# Substitutions in an antibody Fv against a YolD-like protein

The target was a YolD-like family protein from Oceanobacillus, possibly a single domain of it.

Target sequence: MSINDRGKIKWTSMMMPEHTEMLNQLKVKQNRKKKPILDEQQLEENGFQLMMAHKDNLLINIKYYNNYDYHNTKGYINKINYQDQYITVVEKVGLEHELKINFNAILKVTIL

Starting Fv: VH: QVQLQESGPGLVKPSETLSLTCTVSGFLDIEHFWHWVRQAPGKGLEWLGVIGGFGLTLYNTPFTSRLTISVDTSKNQFSLKLSSVTAADTAVYYCARNQNLYFDHWGQGTLVTVSS VL: EIVLTQSPDFQSVTPKEKVTITCRASQSANSYLHWYQQKPDQSPKLLIKHASTLESGIPSRFSGSGSGTDFTLTINSLEAEDAATYYCQQSYSLPFTFGQGTKLEIK

The site centred on a helical face where target F48, M51 and M52 formed a hydrophobic patch, bordered by E44, E45, Q49, K55 and D56. Target loop residues L58 and Y82 and the C-terminal T110, I111 and L112 extended it.

Numbering is sequential along each chain and follows no antibody scheme. All structures and binding effects were model predictions, and experiments might show something different.

## Heavy-chain G52L

Predicted binding was greatly reduced by heavy-chain G52L. The glycine had only grazed target F48, and the variant could not be placed reliably. There may have been too little room for leucine.

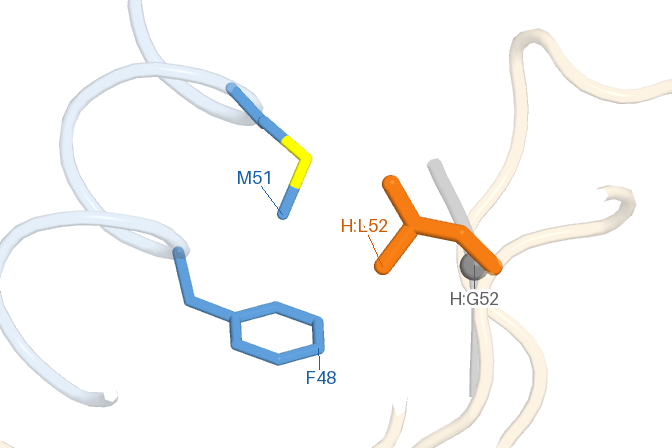
Heavy-chain G52L on the earlier pose near target F48 and M51, with the old residue gray, the new one orange and the target's residues blue. The close-ups each come from a single predicted structure, whose polar contacts are dashed; the text follows the consensus of the predictions, so the two can differ.

## Heavy-chain N100H

Heavy-chain N100H left predicted binding essentially unchanged. The asparagine had hydrogen-bonded to target D56 through its backbone, while histidine both bonded to and packed against D56.

The pose also shifted. Heavy-chain F54 gained packing and a backbone hydrogen bond with target I9, and heavy-chain L56 reached target G47, but heavy-chain H32 and L101 lost target K55 and L58, respectively. Gains and losses may have cancelled, and the substitution was not kept.

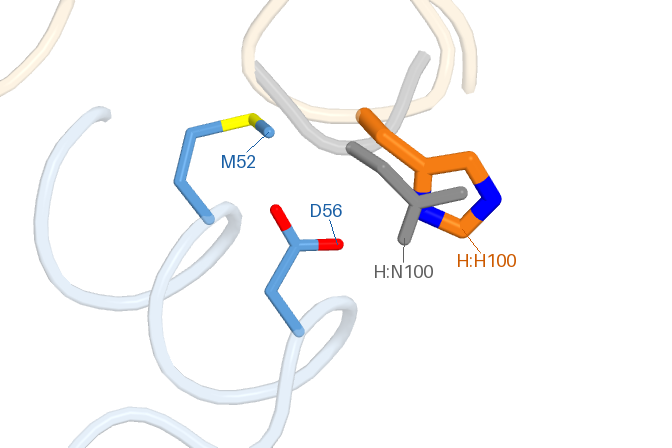
Heavy-chain N100H with target M52 and D56, the old binder overlaid on the new pose.

## Heavy-chain G53S and N100H, light-chain F96M

Together, heavy-chain G53S and N100H and light-chain F96M reduced predicted binding. The original residues had lightly touched target M51, bonded to D56 and rested on M52, respectively; the new contacts were uncertain. Since N100H alone was neutral, the serine or the lost aromatic ring was the likelier cause, though neither was isolated.

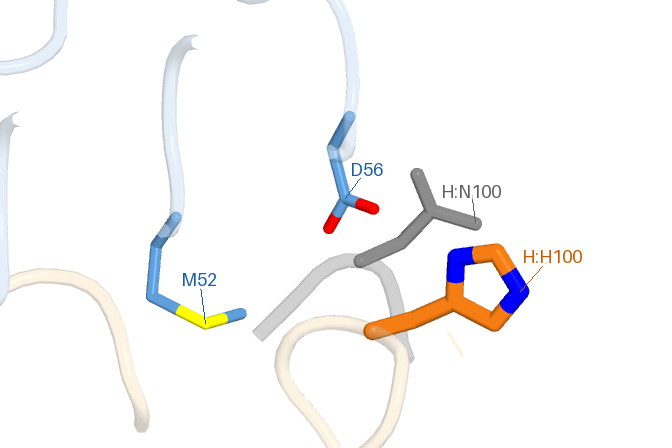
Heavy-chain N100H beside target M52 and D56.

## Light-chain N30Q

Light-chain N30Q was predicted to destabilize the complex severely. The asparagine had made only marginal contact with target L112. Glutamine retained the amide on a longer side chain, yet gave no dependable pose. The contacts did not explain so large a loss.

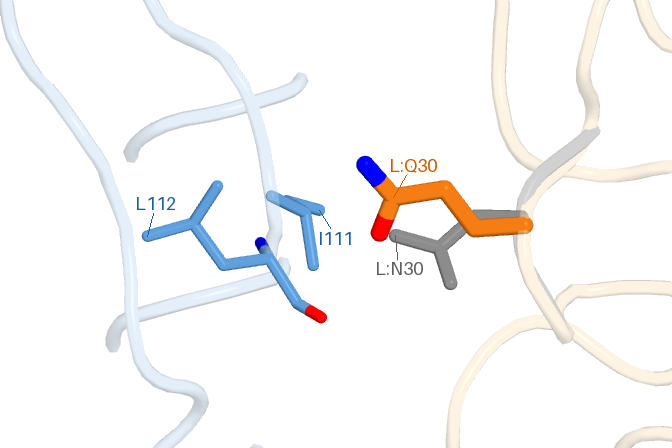
Light-chain N30Q on the earlier pose, near target I111 and L112.

## Light-chain N30A

With light-chain N30A, predicted binding was reduced. Alanine removed the amide near target L112 and left the binding geometry unresolved. As both lengthening and trimming were unfavorable, asparagine may have helped shape its own loop.

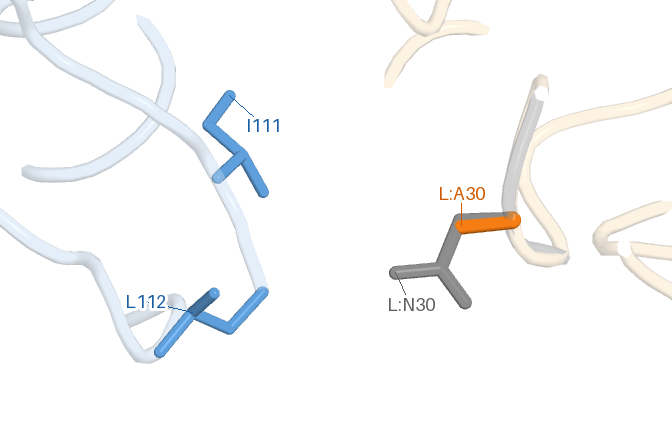
Light-chain N30A on the earlier pose, near target I111 and L112.

## Heavy-chain F54M and L101R, light-chain L94D

Predicted binding fell sharply with heavy-chain F54M and L101R plus light-chain L94D. Heavy-chain F54 had rested against target Y82, heavy-chain L101 against target M52, L58 and I111, and light-chain L94 against target E45 and M52.

No reliable pose emerged. Arginine in a nonpolar patch and aspartate beside a glutamate were both plausible penalties, but the substitutions could not be judged separately.

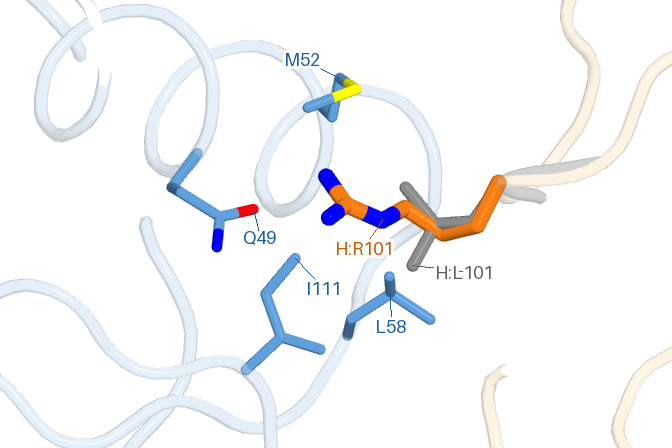
Heavy-chain L101R on the earlier pose, among target Q49, M52, L58 and I111.

## Heavy-chain N100G

Predicted binding was about the same after heavy-chain N100G. The backbone hydrogen bond to target D56 disappeared, and glycine merely brushed M52 and D56. Elsewhere, heavy-chain L56 met target G47, while light-chain L94 and F96 met target F48, perhaps compensating. The starting Fv remained the best design so far.

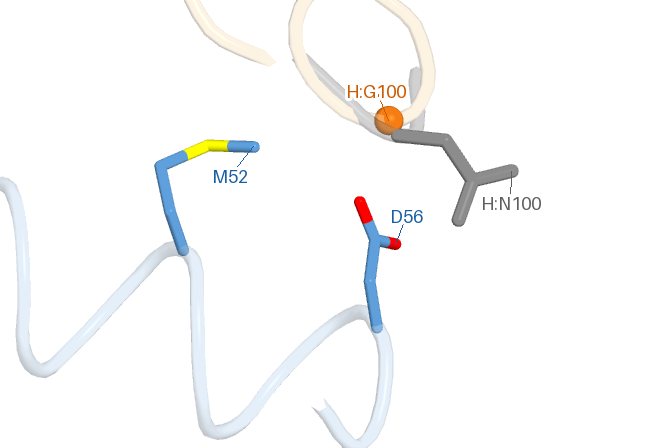
Heavy-chain N100G beside target M52 and D56.

## Heavy-chain L58H

Heavy-chain L58H strongly reduced predicted binding. Leucine had packed against target E44 and F48, whereas the histidine's contacts could not be established. A more polar side chain probably made a poorer partner for the F48 ring.

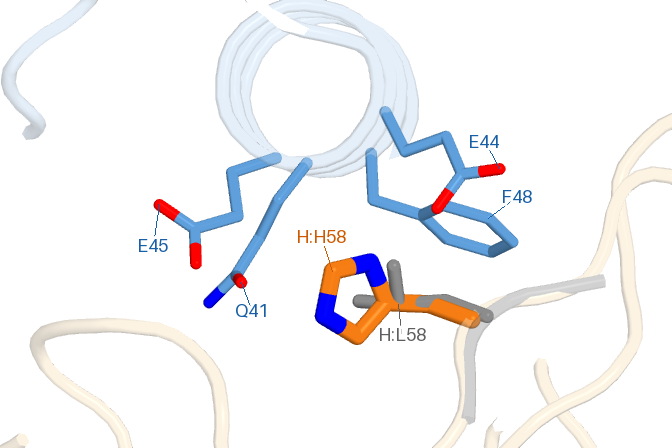
Heavy-chain L58H on the earlier pose, with target Q41, E44, E45 and F48.

## Heavy-chain T57I and L101G, light-chain Y92F

Combining heavy-chain T57I and L101G with light-chain Y92F was predicted to destabilize the complex greatly. The threonine had skimmed target E44 and F48, and the tyrosine had lain against target T110, its backbone bonded to Q49. Glycine removed the side chain covering target M52, L58 and I111. That was a likely cost, but the pose was uncertain and no substitution was isolated.

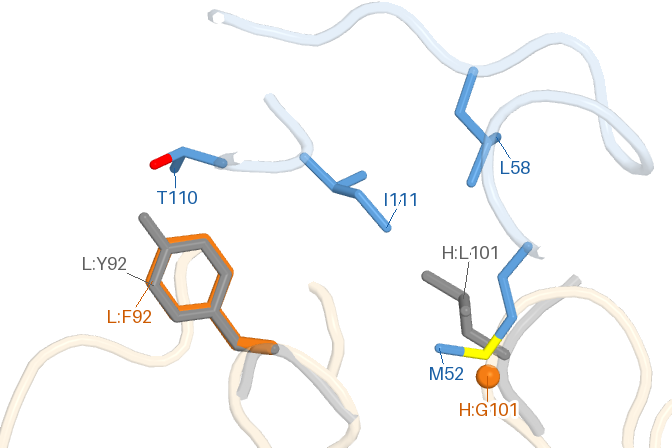
Heavy-chain L101G and light-chain Y92F on the earlier pose, with target M52, L58, T110 and I111.

## Light-chain N30I

A large reduction in predicted binding followed light-chain N30I. Replacing the amide near target L112 with a branched hydrophobe yielded no trustworthy pose. This again suggested a structural role for asparagine that its faint target contact did not reveal.

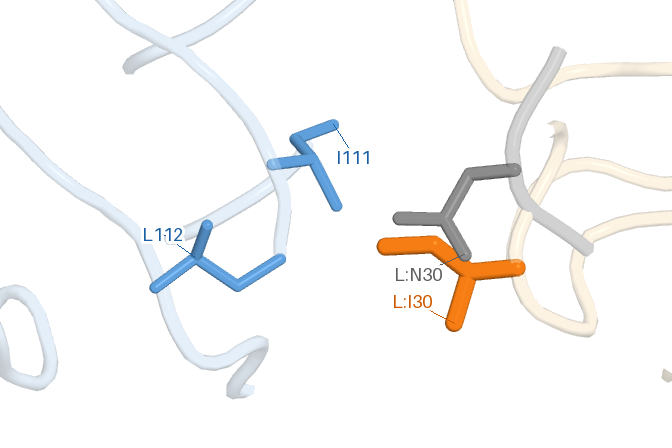
Light-chain N30I beside target I111 and L112.

## Light-chain Y32V, Y92F and F96L

Light-chain Y32V, Y92F and F96L together left predicted binding much reduced. Light-chain Y32 had covered target I111 and L112 and hydrogen-bonded to the L112 backbone, a bond valine's side chain could not make. The other substitutions removed a hydroxyl from the residue on target T110 and a ring from target M52. With the new contacts unknown, the loss could not be apportioned.

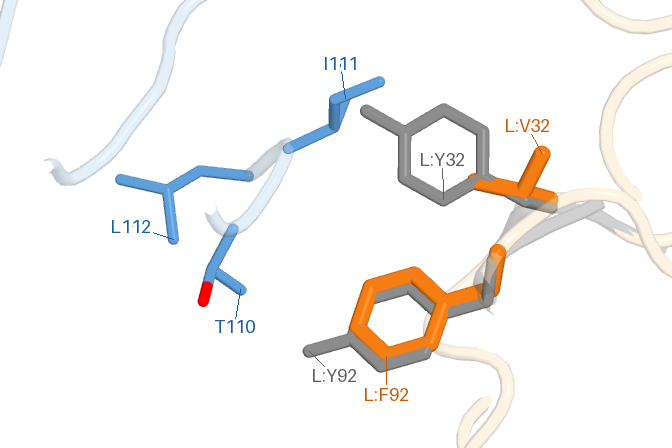
Light-chain Y92F and Y32V on the earlier pose, with target T110, I111 and L112.

## Heavy-chain F33Y

Heavy-chain F33Y was predicted to be strongly destabilizing. Phenylalanine had sat at the centre of the site against target F48, M51, M52 and K55. The variant had no well-defined pose; the added hydroxyl may have been crowded or buried without a partner. The starting Fv was still the best design so far.

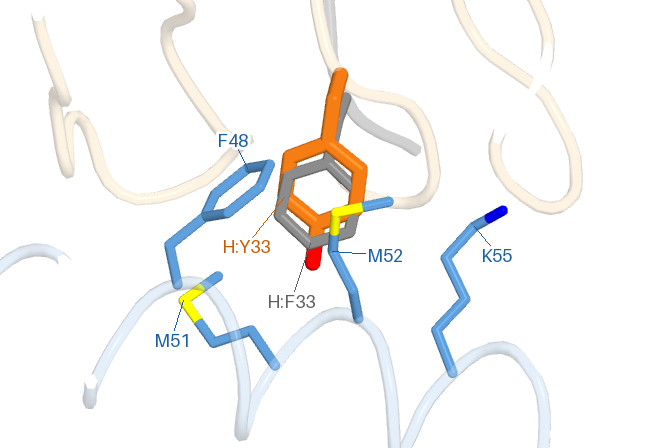
Heavy-chain F33Y among target F48, M51, M52 and K55.

## Light-chain L94F

Predicted binding was greatly improved by light-chain L94F. Leucine had contacted target E45 and M52, and phenylalanine kept both while adding F48 and Q49. The broader ring apparently covered more of the helix, including its exposed aromatic side chain. This variant became the best design so far.

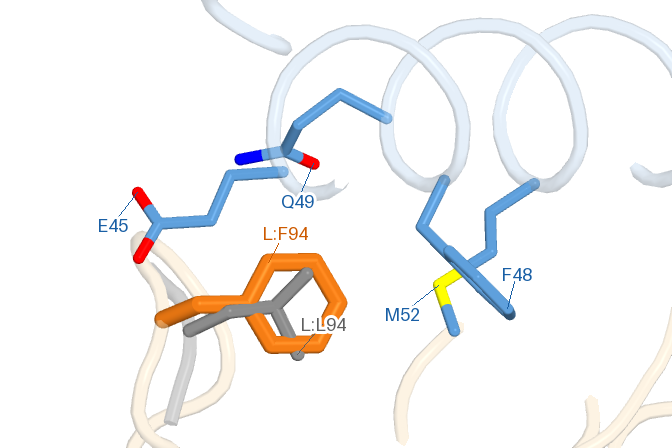
Light-chain L94F among target E45, F48, Q49 and M52.

## Heavy-chain L58N

Added to that design, heavy-chain L58N sharply reduced predicted binding. Leucine had been lying against target E44, E45 and F48, and the asparagine variant could not be positioned with confidence. As with histidine, polarity seemed ill suited to covering the ring and the glutamates' carbon stems. Leucine was retained.

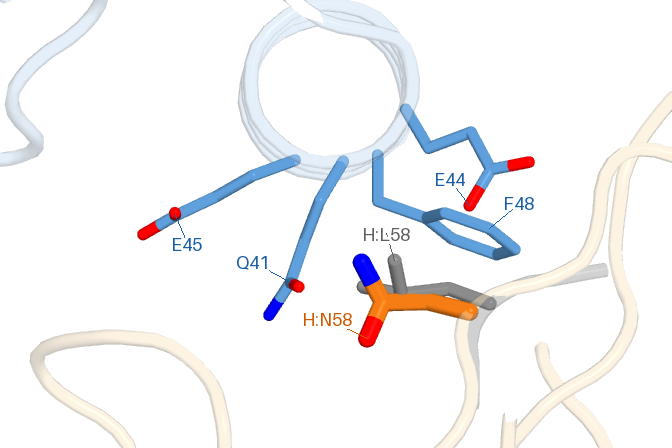
Heavy-chain L58N with target Q41, E44, E45 and F48.

## Light-chain Y92H

Light-chain Y92H was predicted to stabilize the complex. The backbone hydrogen bond to target Q49 persisted, while packing against target T110 gave way to a hydrogen bond with the I111 backbone. The smaller ring probably placed a nitrogen well for that strand's polar main chain. The substitution was carried forward with light-chain L94F.

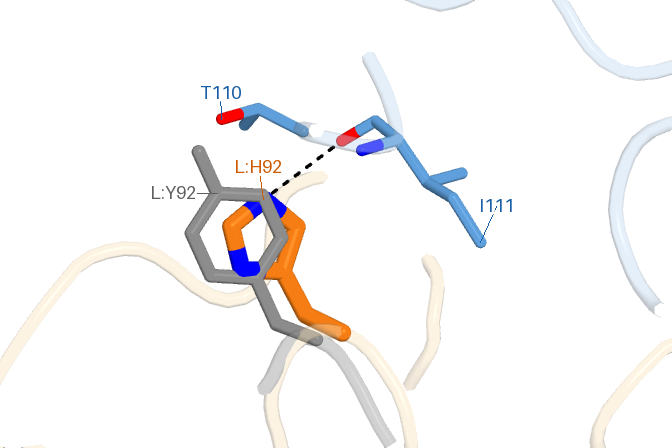
Light-chain Y92H beside target T110 and I111.

## Heavy-chain L56F

Heavy-chain L56F improved predicted binding over the best design so far. Phenylalanine preserved leucine's contacts with target F48 and M51 and also reached Y82. Bridging the helical patch and this loop aromatic plausibly accounted for the gain, and the substitution was kept.

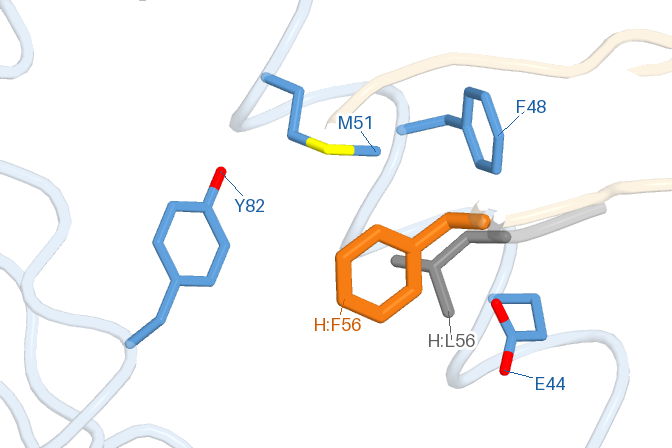
Heavy-chain L56F with target E44, F48, M51 and Y82.

## Heavy-chain H32Y, G53K and N98L

With heavy-chain H32Y, G53K and N98L, predicted binding was improved. Tyrosine lay against target K55 as histidine had, and leucine, like asparagine, scarcely reached target M52. Lysine turned glycine's glancing contact with target M51 into packing, presumably through its methylene groups. That was the clearest contact change, but the gain could be credited only to the set, which was kept whole.

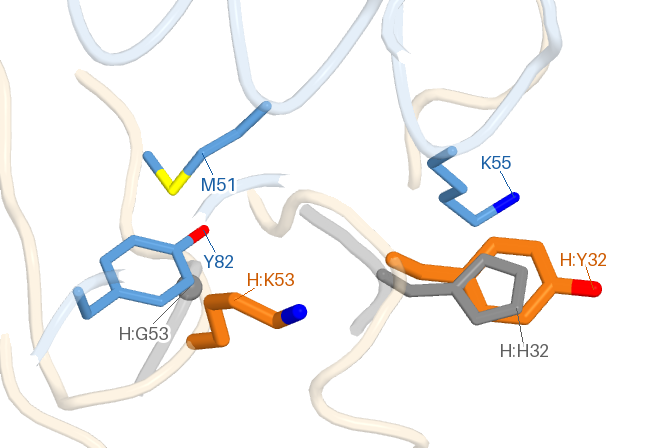
Heavy-chain G53K and H32Y with target M51, K55 and Y82.

## The final design

The overall best carried heavy-chain H32Y, G53K, L56F and N98L and light-chain Y92H and L94F. Its predicted binding was greatly improved over the start, and its interface was modelled with confidence. It also showed a hydrogen bond from the heavy-chain Y59 backbone to target Q41.

Final Fv: VH: QVQLQESGPGLVKPSETLSLTCTVSGFLDIEYFWHWVRQAPGKGLEWLGVIGKFGFTLYNTPFTSRLTISVDTSKNQFSLKLSSVTAADTAVYYCARLQNLYFDHWGQGTLVTVSS VL: EIVLTQSPDFQSVTPKEKVTITCRASQSANSYLHWYQQKPDQSPKLLIKHASTLESGIPSRFSGSGSGTDFTLTINSLEAEDAATYYCQQSHSFPFTFGQGTKLEIK

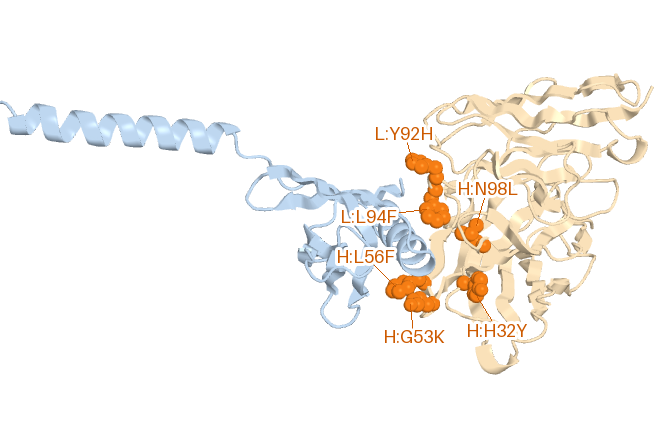
The final complex, with the target pale blue, the binder pale orange and side chains that differ from the start as orange spheres.

## What this target wants from a binder

The predictions favored broad nonpolar cover over target F48, M51 and M52. Phenylalanine suited heavy-chain positions 33 and 56 and light-chain position 94, where it gave the largest gain. Heavy-chain V50, L58 and L101 supplied aliphatic packing around them, and heavy-chain F54 met target Y82.

At the target's C-terminus, the predictions favored rings able to hydrogen-bond to its backbone, as light-chain Y32 and H92 did. Heavy-chain Y32, K53 and L98 were favored as a group, while heavy-chain position 100 accepted histidine or glycine without benefit.

They argued against a hydroxyl on heavy-chain F33, leucine at heavy-chain G52, polar residues at heavy-chain L58, and every tested replacement of light-chain N30. Placing charge on the hydrophobic patch or stripping away its cover also looked unfavorable, although that evidence came from combined substitutions.